# Mutations in a minibinder designed against holo-[acyl-carrier-protein] synthase

The target is holo-[acyl-carrier-protein] synthase from an unclassified member of the Parcubacteria group.

Target sequence: MKSIGIDIVEVKRFRNVPYKKGSVFYSKIFSDAEIKYCLSKDDPYPHFAARFAAKEAVLKCLKSTIYKIKEVEILNDKKGVPFVRLHGRKSLVVSRFLISLSHTKDQAAAIAFLQ

Starting binder sequence: DNDEIKKNAVEFILSLLDGMGAEEFLSAFGLDIKKISLEEIELFKKVILKLLRQNNVSESVIKKAESRLDEIRREVKAAQ

Here is the predicted structure of the unmutated complex.
């Protein structure tokens, strides 16, 4: 069954809680790989917000409350195309998601499609 | 496989753009035409167009999708 989700997030939710190593706030939301990716950017906060929006969009597609937000990973391939990895899920489930995310200085948005 | 999923996603998104007015379209995504800001709708437009481009949709189809999204933006403005 096809499912689609979208989420829009204000960047200030993350900018107002600046990242520090060992942050409980960030470690509850993002995997180490996601944190490393976002910190590699000149301004990491729009990227944190965009990944948060993408995770929320994916969760909307799943209709399940058993997944924690951290268990939905938003990663990039070599071409910079985003993809989804669910912790403990087979690659078939991962391949069934198509996602896109973008941001401005102040807002981030993401869309997720599940076949 | 991945190619079929991409085609299905693109087709579904394009069908929503063609088949609905702005209120119905936004409602399909859980968005309220009276509450969404113009900045939010512009970002939503960018995300949809980026999805299409990342999935090998032709520029003529992207141009039509962009035109439809611009119509939706105008309807949002008129509704507020």
């Amino acid at each position: 069954m096809k499912s689609i989700g979208i989420d829009i997030v204000e960047v200030k939710r993350f900018r107002n809680v600046p990242y520090k190593k060992g942050s409980v706030f960030y470690s509850k939301i993002f995997s180490d790989a996601e944190i490393k990716y976002c910190l590699s950017k000149d301004d990491p906060y729009p990227h944190f917000a965009a990944r948060f929006a993408a995770k929320e969009a994916v969760l909307k597609c799943l209709k399940s409350t058993i997944y924690k937000i951290k268990e939905v990973e938003i990663l990039n391939d070599k071409k910079g195309v985003p993809f989804v990895r669910l912790h403990g899920r087979k690659s078939l489930v991962v391949s069934r998601f198509l996602i896109s995310l973008s941001h401005t200085k102040d807002q981030a948005a993401a869309i997720a499609f599940l076949q | 496989d991945n190619d079929e999923i991409k085609k299905n996603a693109v087709e579904f998104i394009l069908s929503l753009l063609d088949g609905m007015g702005a209120e119905e379209f936004l409602s399909a995504f859980g968005l309220d035409i009276k509450k969404i800001s113009l900045e939010e709708i512009e970002l939503f437009k960018k995300v949809i167009l980026k999805l299409l481009r990342q999935n090998n949709v032709s520029e003529s189809v992207i141009k039509k999708a962009e035109s439809r999204l611009d119509e939706i933006r105008r309807e949002v403005k008129a509704a507020q």

All structures here are computed, so every effect on binding is a prediction and not a measurement.

Trial 1. L43N replaces a leucine in the binder's third helix that lies against target residues S102, H103, Q107, A108 and A109. The variant is a poorer predicted binder than the starting design, which remains the baseline. It cannot be placed on the target with confidence, so its contacts are unknown. A polar amide is probably a poor substitute for leucine's nonpolar surface in this closely packed spot.

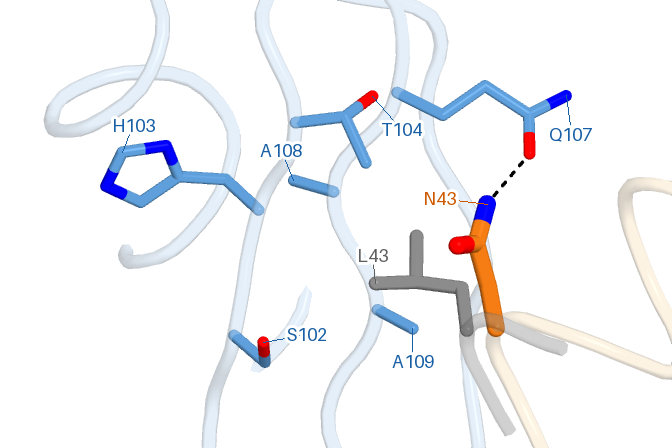
L43N, with the old side chain in gray, the new one in orange, and target residues S102, H103, T104, Q107, A108 and A109 in blue. Throughout, dashed lines are the polar contacts of just the one model drawn; a bond that most other predictions lack is treated as absent in the text.

Trial 2. L43Y puts an aromatic ring in place of the same leucine, beside the target's S102, H103 and Q107 to A109. By the score it is inferior to the baseline, and it is dropped. Again no reliable binding geometry emerges. Tyrosine may be too bulky or too polar at its tip, and the two substitutions together suggest a preference for a medium-sized aliphatic side chain.

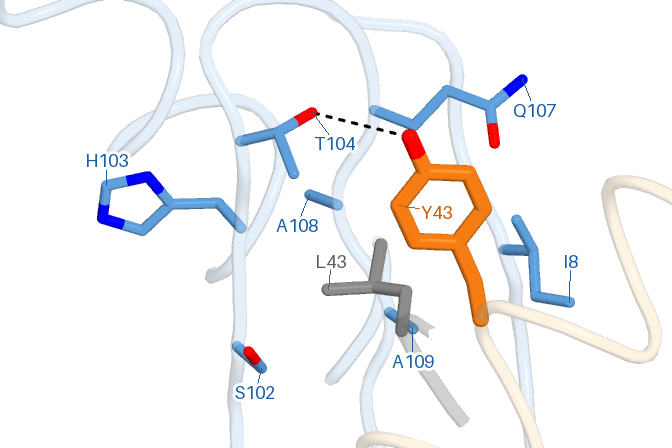
L43Y with target residues I8, S102, H103, T104, Q107, A108 and A109.

Trial 3. N8D turns an amide into a carboxylate in the binder's first helix, where the asparagine touches target K2. The result is a better predicted binder and becomes the baseline. D8 keeps the K2 contact, reaches target F113 and forms a hydrogen bond with target Q115. Elsewhere, binder K50 comes to rest on target S100. The gain plausibly comes from a short polar side chain engaging more of this edge of the site.

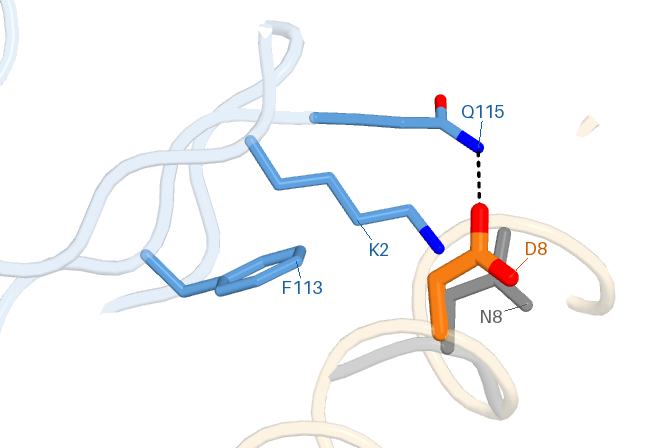
N8D with target residues K2, F113 and Q115.

Trial 4. L51Q changes a third-helix leucine that covers L98, I99, S100 and I111 on the target's strands. The variant is a far poorer predicted binder and is not kept. Its position on the target is too uncertain for contacts to be assigned. The likely cost is that of setting a polar amide against a largely hydrophobic patch, which compensates poorly for the water the amide gives up.

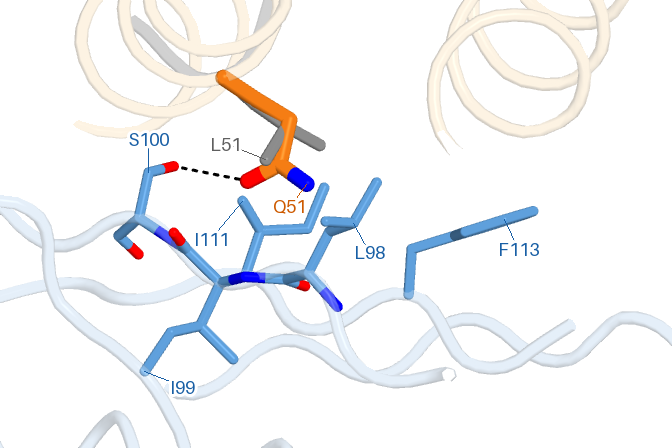
L51Q with target residues L98, I99, S100, I111 and F113.

Trial 5. K6R exchanges one basic residue for another in the first helix, where the binder's lysine leans on target L98. The score is about level, and the baseline stays. R6 only grazes L98, while binder F12 picks up a contact with target K2. Close packing between position 6 and L98 appears to matter little.

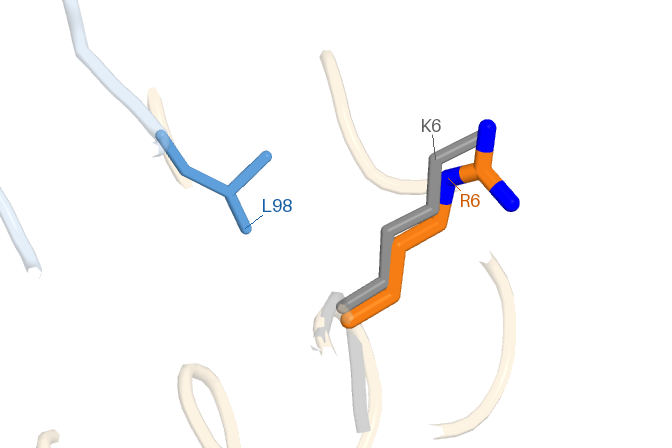
K6R with target residue L98.

Trial 6. F44I replaces a third-helix phenylalanine that sits on target I6. This design is superior by the score and is carried forward together with N8D. I44 touches both I6 and I8 of the target, and binder F12 again meets target K2. Since that F12 contact brought no benefit in trial 5, the likelier explanation is that a compact, branched side chain fits these target isoleucines better than a flat ring does.

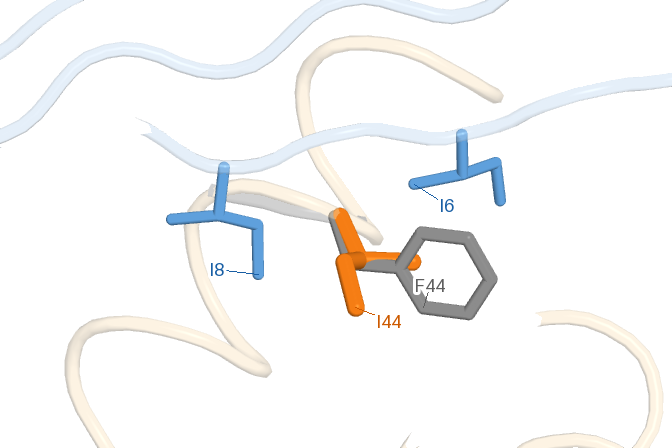
F44I with target residues I6 and I8.

Trial 7. D70N removes a negative charge from the binder's fourth helix, at a residue with no persistent target contact. Predicted binding is essentially unchanged, and the mutation is not adopted. N70 also stays clear of the target, which probably explains why the charge makes so little difference.

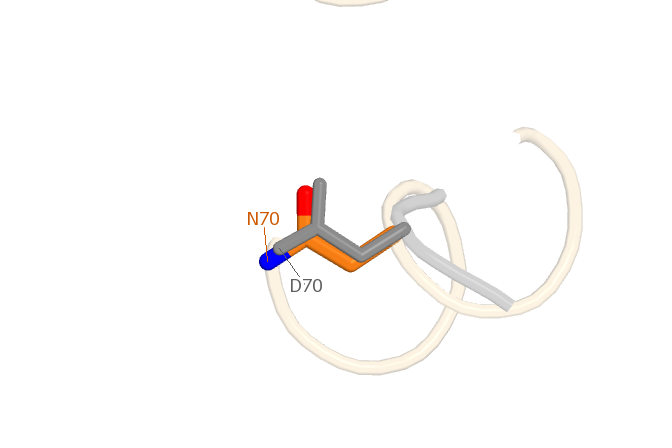
D70N, with no target residue near enough to be drawn.

Trial 8. S60E adds a negative charge to the fourth helix, replacing a serine that does not consistently touch the target. The variant is comparable to the baseline by the score and is set aside. The longer glutamate finds no steady partner on the target either. With trial 7, this suggests that modest changes in charge away from the interface have little influence.

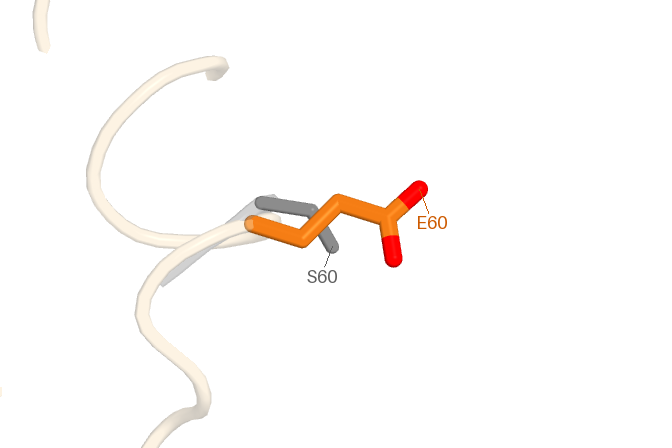
S60E, with no target residue within drawing range.

Trial 9. N55K introduces a long, positively charged side chain in the third helix, where the binder's asparagine just brushes target L98. It yields a much poorer predicted binder, and the baseline is retained. K55 does pack against L98, but the first helix loses contacts present in the baseline. Binder I5 leaves target F97, binder F12 leaves target K2, and a salt bridge between binder D8 and target K2 disappears. The larger side chain may crowd this region and disturb the seating of the first helix.

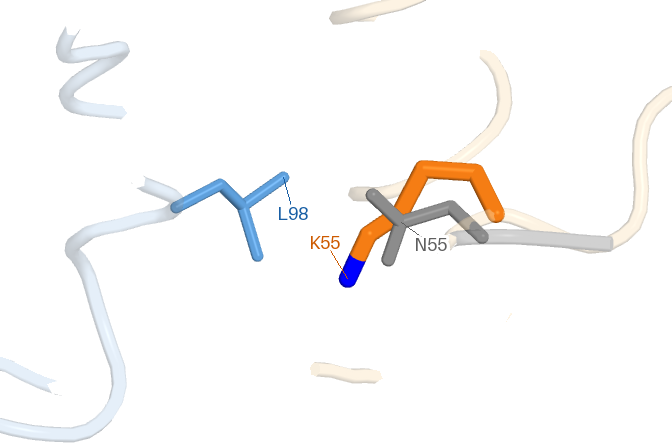
N55K with target residue L98.

Trial 10. K50E reverses the charge of a third-helix lysine that rests on target S100 and hydrogen-bonds to the backbone of target L101. The design is inferior by the score and is discarded. E50 still touches S100, but the hydrogen bond is gone. New contacts of binder L31 with target I8 and binder V47 with target S100 do not make up the difference. Lysine can donate a hydrogen bond to a backbone carbonyl and a charged glutamate cannot, which probably accounts for the loss.

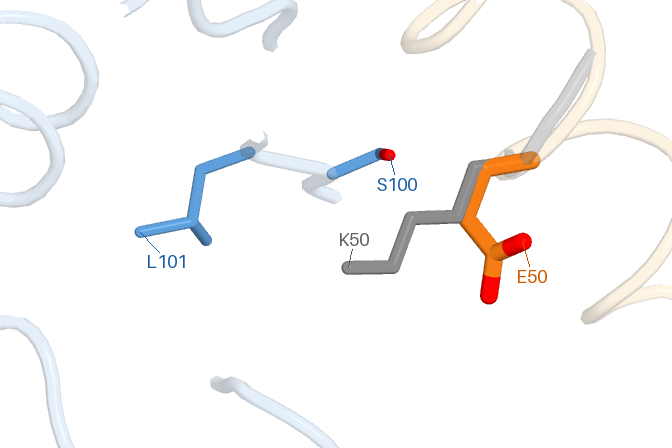
K50E with target residues S100 and L101.

Trial 11. E40H replaces a third-helix glutamate that lies against target I8 and Q107. The variant is neither a better nor a poorer predicted binder to any clear degree, so E40 stays. H40 keeps both contacts and hydrogen-bonds to Q107, as the glutamate did in the starting model. Either polar side chain seems able to serve here, with no evident need for a negative charge.

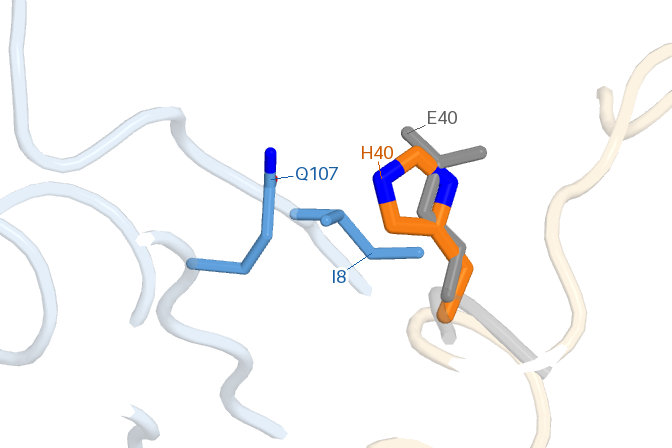
E40H with target residues I8 and Q107.

Trial 12. N55S shortens the binder asparagine that lightly touches target L98. A better predicted binder results, and N55S joins N8D and F44I in the baseline. S55 has equally marginal contact with L98, while binder K6 settles back against that residue. These contacts do not readily explain the gain, since K6 packing seemed unimportant in trial 5. Read alongside N55K, the result suggests that a small side chain here leaves room for the first helix to sit well.

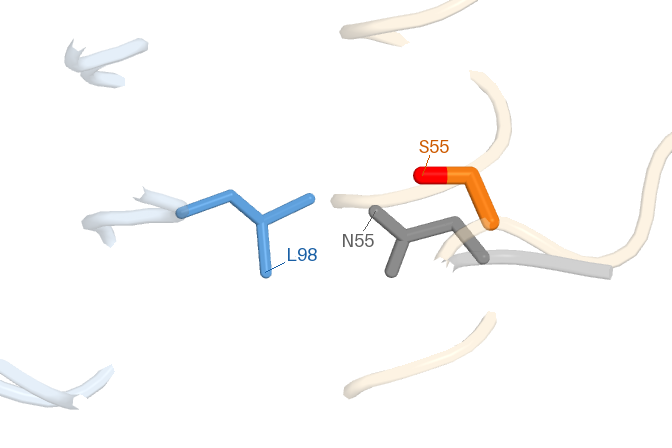
N55S with target residue L98.

Trial 13. L51Q is now applied to the baseline carrying N8D/F44I/N55S, in which the leucine still covers target L98, I99, S100 and I111. By the score the variant is far inferior, and it is rejected. This time its contacts can be read: Q51 touches L98 and hydrogen-bonds to S100, but gives up I99 and I111. Binder Q54 also bonds to S100 and binder L16 reaches target I4, while the backbone hydrogen bond between binder V47 and S100 is lost. The new polar contacts apparently cannot replace the leucine's hydrophobic packing and that backbone bond.

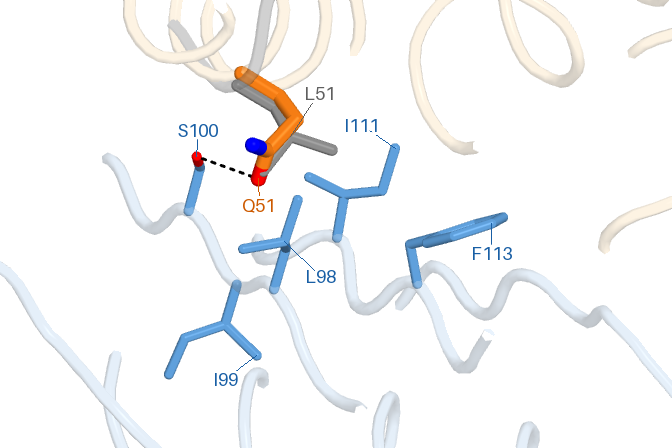
L51Q with target residues L98, I99, S100, I111 and F113.

Trial 14. D8S replaces the binder aspartate that touches target K2 and F113, forms a salt bridge with K2 and hydrogen-bonds to target Q115. The two designs are roughly equivalent by the score, and D8 is retained. S8 hydrogen-bonds to K2 and lies against F113 and Q115. The salt bridge therefore looks dispensable. Aspartate and serine each make a hydrogen bond and reach F113 and Q115, which may be what distinguishes them from the original asparagine.

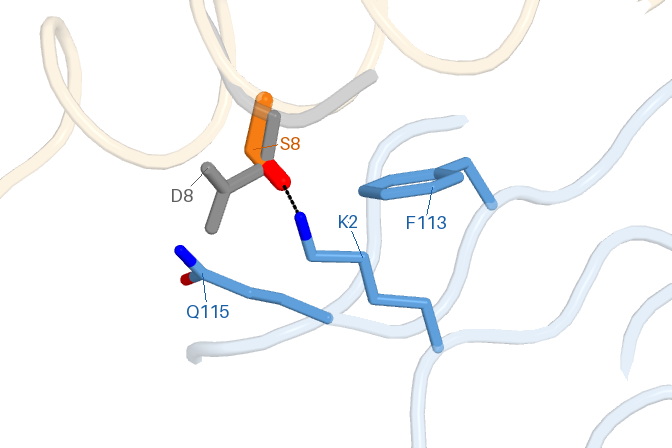
D8S with target residues K2, F113 and Q115.

Trial 15. F12L swaps an aromatic side chain for an aliphatic one in the first helix, where the phenylalanine contacts target K2, I4 and F113. Predicted binding holds about steady, and the baseline is unchanged. L12 keeps those partners and adds target S3, while binder I13 loses touch with target I4. Hydrophobic coverage seems sufficient here, with or without a ring.

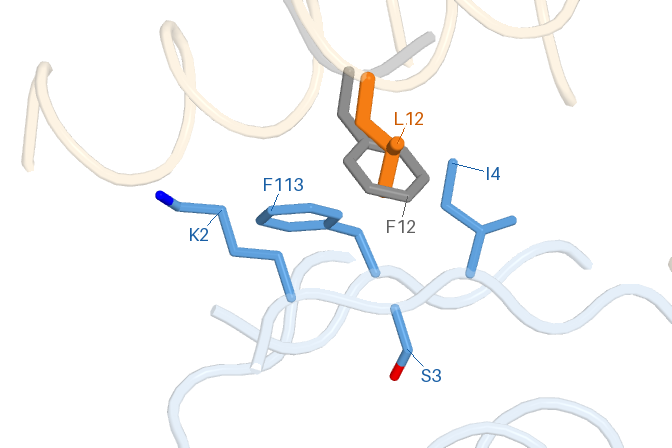
F12L with target residues K2, S3, I4 and F113.

Trial 16. I48T places a smaller, more polar residue in the third helix, where the binder's isoleucine makes only glancing contact with target I6 and I111. The variant is about as good a predicted binder as the baseline and is not carried forward. T48 retains just a faint contact with I111. The isoleucine probably contributes too little to the interface for its replacement to matter.

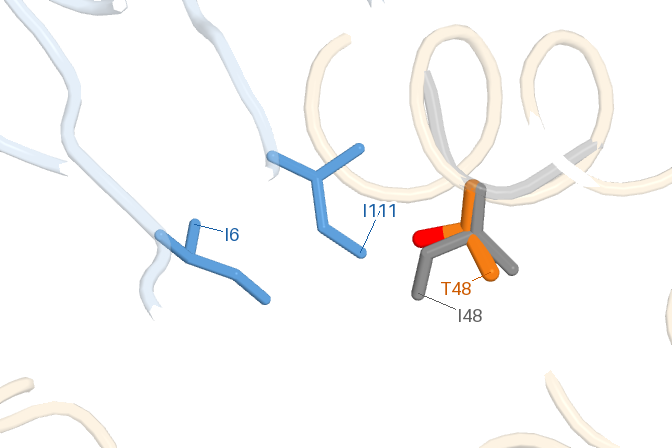
I48T with target residues I6 and I111.

Trial 17. I5R replaces a first-helix isoleucine that nestles among target R96, F97, L98, F113 and Q115. The mutation gives a far poorer predicted binder and is not kept. R5 hydrogen-bonds to the backbone of target S95 and touches S95, R96, L98 and Q115, but leaves F97 and F113. Binder Q54 gains a hydrogen bond to the backbone of target I99, whereas binder K6, D8 and I13 lose their packing on target L98, F113 and I4, respectively. Removing a hydrophobic anchor likely loosens the first helix, and a positive charge beside R96 may add to the penalty.

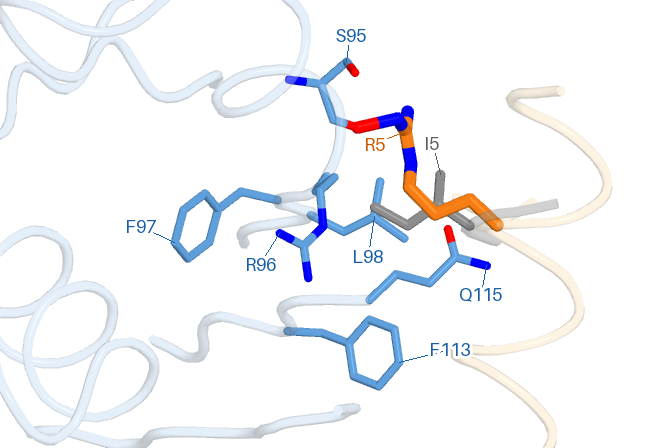
I5R with target residues S95, R96, F97, L98, F113 and Q115.

The best design overall is the baseline from trial 12, N8D/F44I/N55S. It is a far better predicted binder than the starting design, and its interface is modeled with confidence.

Final binder sequence: DNDEIKKDAVEFILSLLDGMGAEEFLSAFGLDIKKISLEEIELIKKVILKLLRQSNVSESVIKKAESRLDEIRREVKAAQ

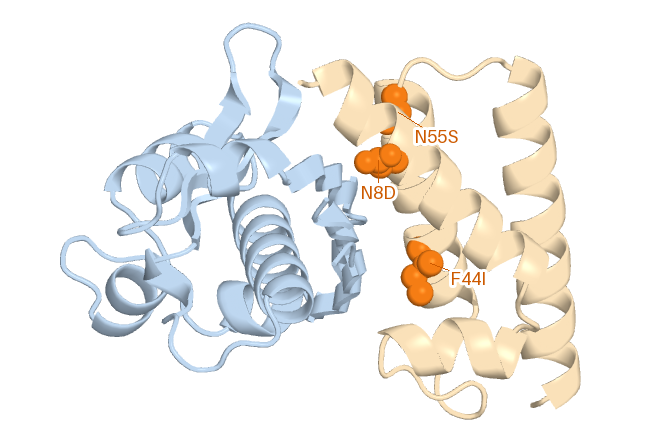
The final complex, with the target in pale blue, the binder in pale orange and the side chains changed by N8D/F44I/N55S as orange spheres.

The predictions favor a binder that covers the target's strands with well-fitted hydrophobic side chains, mainly from its first and third helices. Binder I5 anchors near target F97 and F113, and binder L51 on target L98, I99 and I111. Binder L43 suits the surface around target S102 and A109, while isoleucine is preferred to phenylalanine at binder position 44, over target I6 and I8. Position 12 accepts either phenylalanine or leucine against target I4 and F113. Binder A9, I13, F29, L31 and V47 extend this packing in the model, although none was mutated.

Around that core, the predictions favor a hydrogen-bond donor such as lysine at binder position 50, facing the backbone of target L101. They also favor aspartate or serine at position 8, near target K2 and Q115, and a small residue such as serine at position 55. Positions 6, 40, 48, 60 and 70 tolerate the substitutions tried, without a clear gain. The changes to avoid, on this computed evidence, are polar or charged residues at binder positions 5 and 51, asparagine or tyrosine at 43, an acid at 50 and a long basic side chain at 55. In particular, a new hydrogen bond is not predicted to repay the loss of a hydrophobic anchor.